Sequence changes in a minibinder against a halobacterial Fic family protein

The target is a Fic family protein from Halobacteria.

Target sequence: MIENIREYIEESNKIEGVHEEQAVENSLAAWQYLQGKERLTHEVIRQAHLRIMERRQPDIAGEYRDCRVYVGGHVPPEPEQVKQLMTELLGAANRPETPVDALRWHVRFEKIHPFADGNGRVGRMLYWWHCRQIGVTPILFRAMDREGYYGLFRGGDASAD

Starting binder sequence: MKEEKIFKKLEKKLKKALKKAEKALKKNLDTKGSGLLDYARIALEMADFIEKIKKSEKKKEYQEQLKIYQEEVREAQEKYFKEVEEERKKR

Folding the sequences together gives this model.
């Protein structure tokens, strides 16, 4: 599928309410940067975020957040915990080996919520990357089924509902 | 003893259902419907639940949830594979 990554990015951006062509180009630049990376590190993740966000929000691009944020009526970790939690997530024991592992990694990434904005787009890009490393095609998260996608994050979390 | 044997049987069925879900996710037949994502979500929930029950001895309380997952995975399988068949008819 020649246009698989572009469609994936377009749907990913639509989930966040982002429709402009420049945002697609920014995400493609992040995708291109990730090609050839053999593992994810703090720097690799920050550089992907930088490419996605720097034109629109240069003040936060490429930097883990230093502020509290709120997601779907719950509170992600304190900013002081972000680097430690990301270090744990990046550990070899958490490297995905199956499609379910890749989804679990994505869910854990989003629950850490390491950036002030752009977590969804970066996280779905990293999910794509993990799926490619294990040799599977990622699930296409469609904006028209946004509620189904958000259902991934409600498992085991009764407080939001 | 009887309750523990029932529990192990239910757990074994859930693990088998998880293996089937993993195979379907690896194939990832694109259907444009929500069936694959629904199947993936229940597969993730089942995997997390299996890890949870390894750490606990609350087997009676977990039997009801195991039965719920059995029904939910059956429904997700039916939805997804129905979508796959419909897409194949379109060529």

Nothing here rests on measurement; every structure and every effect on binding is a computed prediction.

The first design makes the change N28L in the starting binder, the initial template. Binder Asn28, in a loop, hydrogen bonds to the backbone of target Thr137 and Pro138. The N28L variant is predicted to bind far less tightly than the template. Leucine finds no lasting contact, the binder shifts, and its first helix loses contact with target Pro99. The likely cause is that a hydrocarbon side chain cannot replace the amide's hydrogen bonds.

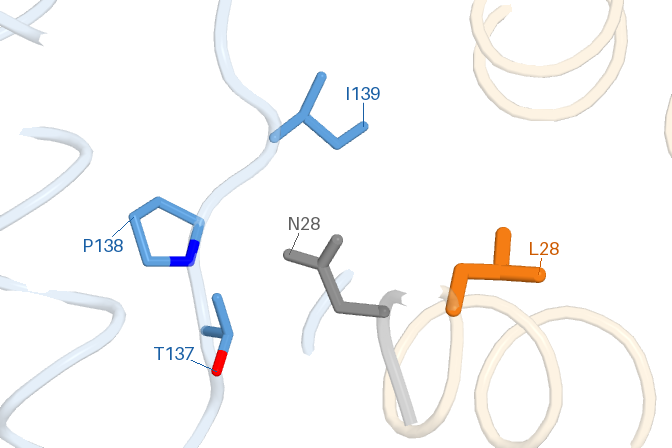
N28L beside target Thr137, Pro138 and Ile139, with the old side chain gray, the new one orange and target residues blue. Throughout, dashed lines are the polar contacts of just the one model drawn; a bond that most other predictions lack is treated as absent in the text.

L29K alters the neighboring loop residue, binder Leu29, which has no stable contact with the target. As a result of L29K, predicted affinity increases, and this design becomes the template. Lys29 also lacks a partner, so contacts do not explain the gain; lysine may simply suit a loop facing solvent.

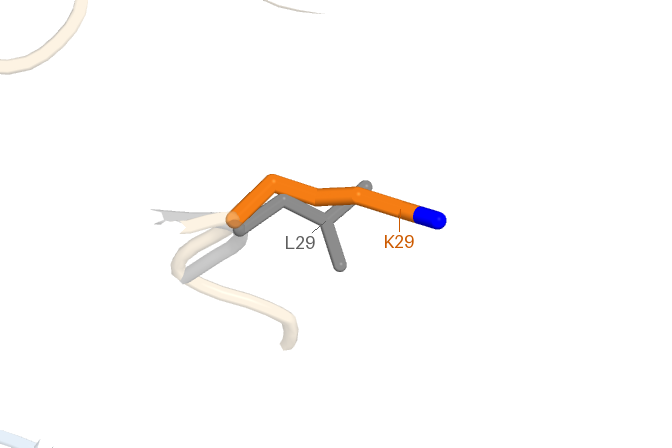
L29K, with no target residue near enough to show.

D48S replaces Asp48 in the binder's second helix, which forms a salt bridge with target Arg104. Carrying D48S, the design is expected to be a much weaker binder than the template. Serine only grazes Arg104. Binder Glu51 pairs with the arginine instead, but apparently cannot make up for the charge missing at position 48.

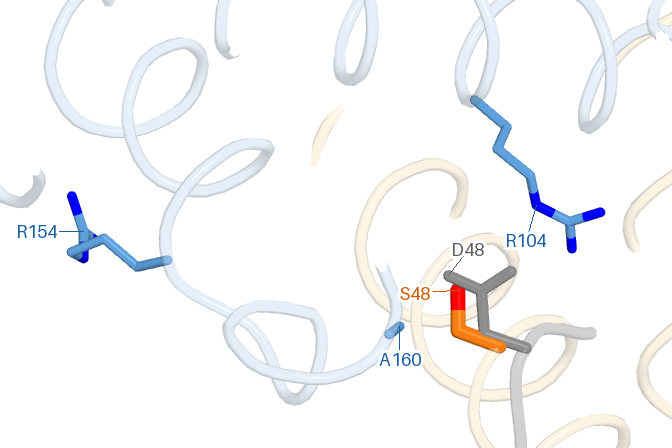
D48S with target Arg104, Arg154 and Ala160.

E22G removes the side chain of binder Glu22, which rests against target Val100 from the first helix. In the prediction, this design falls far short of the template. Glycine scarcely reaches target Pro99 and Val100, and binder Leu37 loses target Tyr149 and Leu152, although the second helix gains other contacts. Lost packing and glycine's tendency to destabilize helices may both contribute.

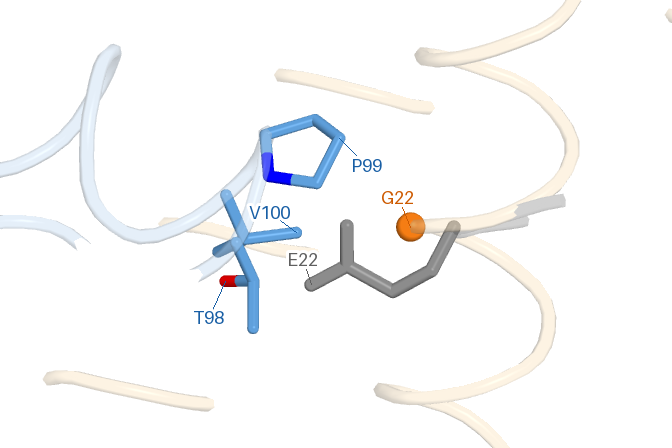
E22G with target Thr98, Pro99 and Val100.

L44Y changes Leu44 in the binder's second helix, which lies against target Leu103 and Arg104. The modelled complex with the L44Y variant is less tight than that with the template. Tyrosine contacts target Arg104 and Val107 but gives up Leu103, while binder Asp48 gains a salt bridge to target Arg108. The ring may be too large to settle where leucine sits.

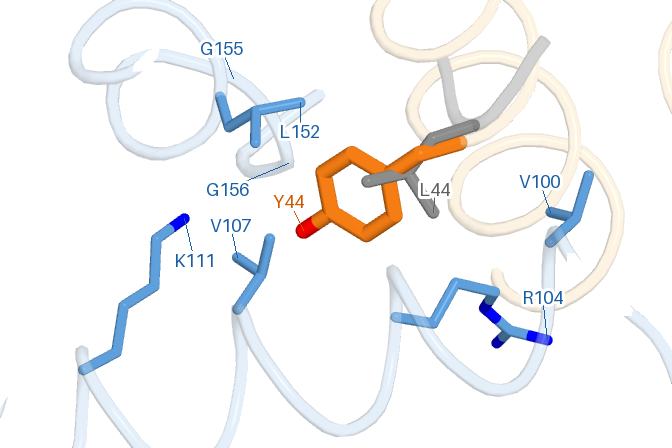
L44Y with target residues including Val100, Arg104, Val107 and Leu152.

A40K replaces binder Ala40, a second-helix residue in marginal contact with target Leu103 and Ile139. With A40K, computed affinity drops sharply. The binder can no longer be placed reliably on the target, so no new contacts can be described. A long, charged side chain probably cannot be accommodated beside these hydrophobic residues.

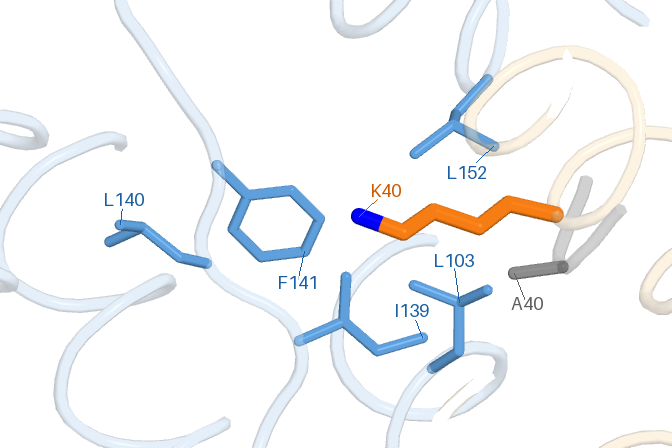
A40K with target Leu103, Ile139, Leu140, Phe141 and Leu152.

A47S adds a hydroxyl to binder Ala47, farther along the same helix, where it brushes target Val100 and Arg104. Carrying A47S, the design is predicted to be a far weaker binder than the template. Serine does hydrogen bond to Arg104, so the contacts offer no clear explanation. The bond may not repay the cost of desolvating the hydroxyl and losing alanine's strong preference for helices.

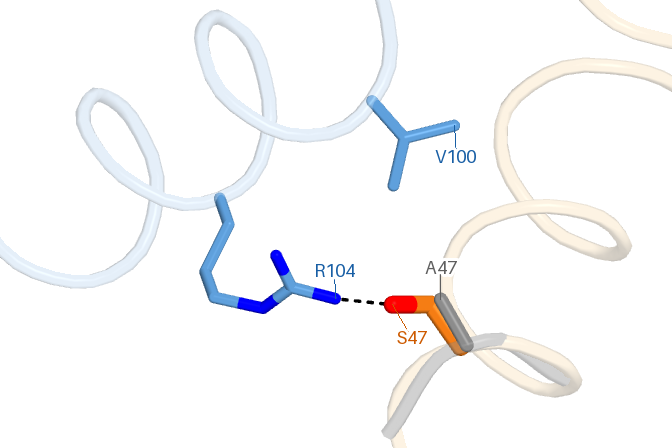
A47S with target Val100 and Arg104.

L36Y changes Leu36, which sits in the binder's second helix against target Ile139. When modelled, the design underperforms the template by a wide margin. Tyrosine still meets Ile139, but the binder moves, and target Leu152 now touches binder Leu44 instead of Leu37. The bulkier side chain plausibly pushes the helix out of its preferred seating.

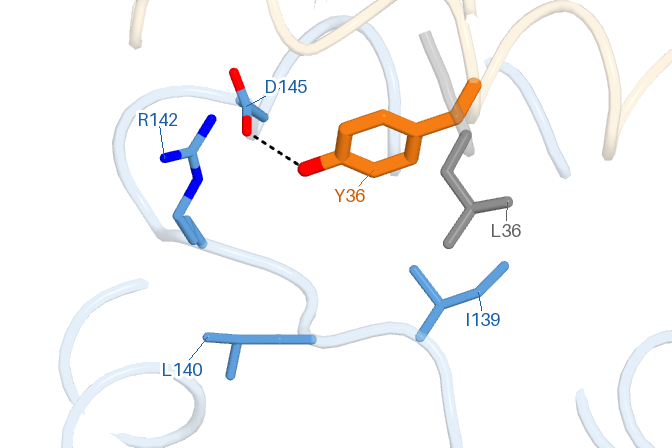
L36Y with target Ile139, Leu140, Arg142 and Asp145.

A47F puts an aromatic ring in place of binder Ala47 and its light contact with target Val100 and Arg104. The A47F variant is predicted to bind less tightly than the template. Phenylalanine packs against Arg104, yet, as with serine, an added contact brings no benefit. Both results suggest that a small, nonpolar, helix-favoring residue suits this position.

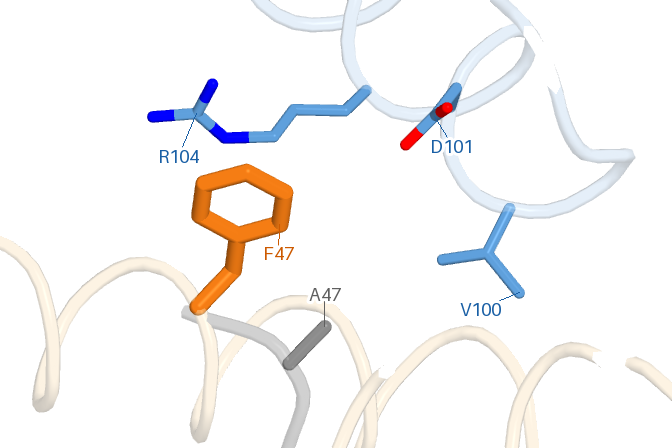
A47F with target Val100, Asp101 and Arg104.

R41T shortens binder Arg41, which extends from the second helix across target Gly151 and Leu152. As a result of R41T, predicted affinity decreases greatly. Threonine keeps only a glancing contact with Leu152, and the binder repositions. Arginine probably serves here through its reach, covering a surface that a short, branched side chain cannot.

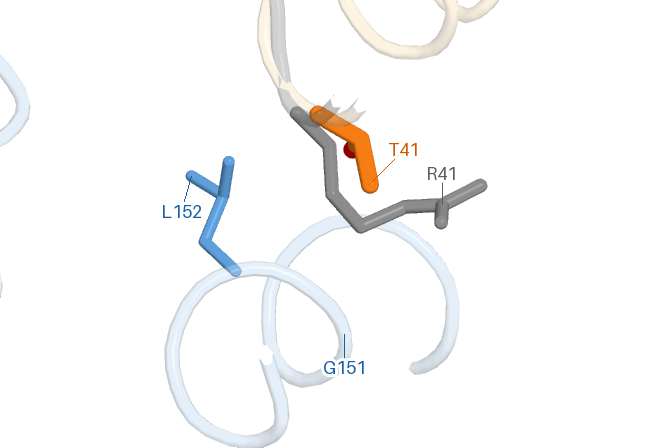
R41T with target Gly151 and Leu152.

L44F again replaces binder Leu44, the residue lying against target Leu103 and Arg104. Carrying L44F, the design is expected to be a weaker binder than the template. Phenylalanine keeps those partners and adds target Val100 and Val107, but the binder shifts and its Leu37 leaves target Gly148. As with tyrosine, extra bulk seems to compromise the overall fit.

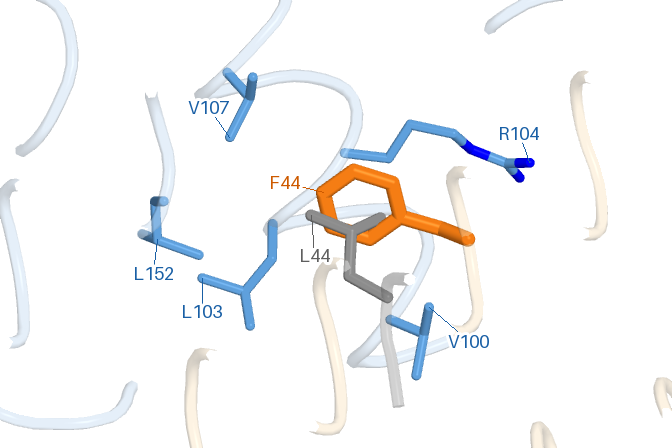
L44F with target Val100, Leu103, Arg104, Val107 and Leu152.

K26E reverses the charge of binder Lys26, which leans on target Val136 from the first helix. Assessed computationally, the design underperforms the template. Glutamate holds no contact, the binder moves, and its Leu36 parts from target Ile139. New polar links, from binder Glu51 to target Arg104 and binder Tyr80 to target Arg142, appear not to offset the lost packing.

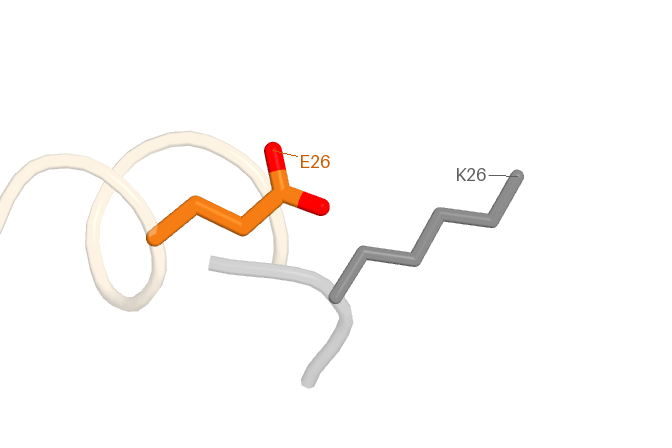
K26E, with the old binder superimposed on the new pose and no target residue near enough to show.

I42V trims binder Ile42, a second-helix residue with no persistent target contact. The complex with the I42V variant is predicted to be less tight than that with the template. Valine makes no contact either, but binder Leu37 and Arg41 both lose target Leu152, while binder Glu51 pairs with target Arg104. Ile42 may support the interface indirectly, through packing within the binder.

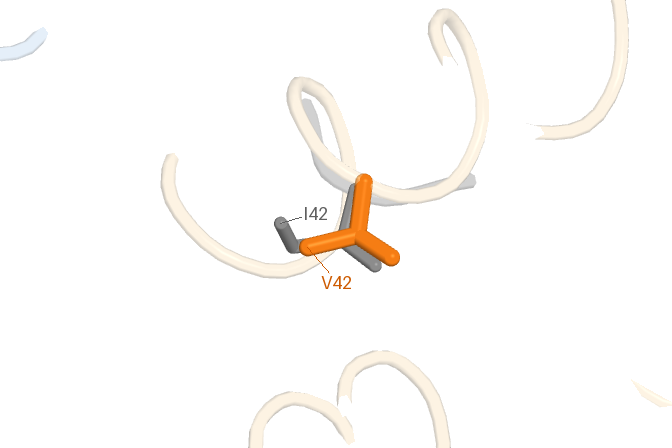
I42V, with no target residue within drawing range.

L44V places a smaller, branched side chain at binder Leu44, next to target Leu103 and Arg104. With L44V, computed affinity increases, and the design becomes the template, retaining L29K. Valine keeps both partners while the binder shifts, and binder Ala47 and Glu51 engage Arg104 through packing and a salt bridge. Those contacts also appear in weaker designs, so they are not sufficient alone. Given the aromatic results, the likely advantage is a compact side chain that lets the helix seat better.

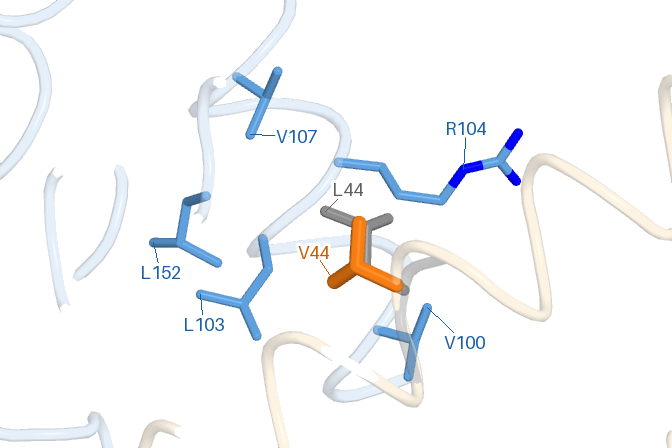
L44V with target Val100, Leu103, Arg104, Val107 and Leu152.

E72K reverses the charge of Glu72 in the binder's third helix, a residue without a regular partner on the target. Carrying E72K, the design is predicted to be a stronger binder than the template, and the change is kept. Lys72 has no steady partner either, leaving the gain unexplained by contacts. An effect on overall charge or on the binder's own stability is possible.

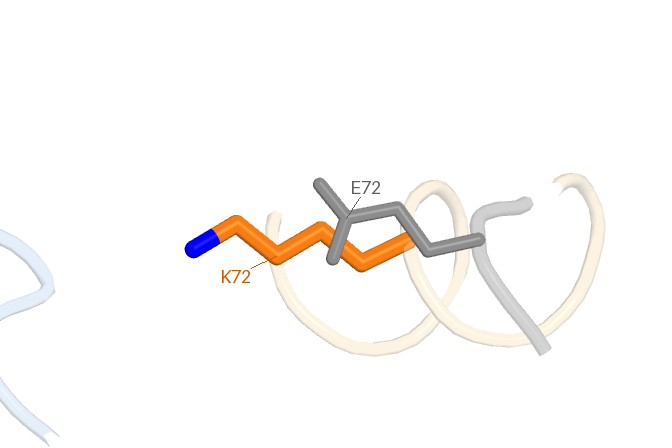
E72K, with no target residue close enough to appear.

The best design combines L29K, L44V and E72K. It is predicted to bind much more strongly than the starting binder, and its interface is modelled with confidence.

Final binder sequence: MKEEKIFKKLEKKLKKALKKAEKALKKNKDTKGSGLLDYARIAVEMADFIEKIKKSEKKKEYQEQLKIYQEKVREAQEKYFKEVEEERKKR

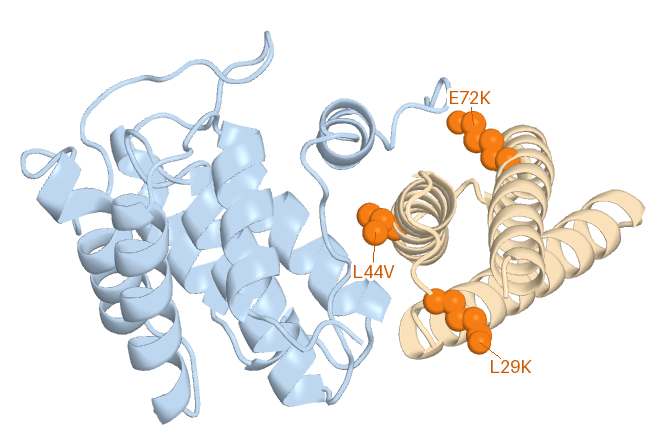
The final complex, with the target pale blue, the binder pale orange and side chains that differ from the start as orange spheres.

The predictions favor an interface carried by the binder's second helix, supported by the first helix and the loop between them. On the second helix, they favor Leu36 against target Ile139, Leu37 against target Phe141, Gly148, Tyr149 and Leu152, and the long Arg41 across target Gly151 and Leu152. Target Arg104 is best met by an acidic residue at binder position 48, with Glu51 as an addition rather than a substitute. Elsewhere, they favor binder Glu22 beside target Thr98 and Val100, lysine over glutamate at binder position 26, and binder Asn28 hydrogen bonding to the target backbone at Thr137 and Pro138.

Small nonpolar side chains are preferred at binder positions 40, 44 and 47. Away from direct contact, the predictions favor isoleucine at 42 and lysine at 29 and 72. They disfavor aromatic rings at 36, 44 and 47, lysine at 40, serine at 47, and removal of the side-chain groups at 22, 28, 41 and 48. Added contacts alone are a poor guide to predicted affinity for this target.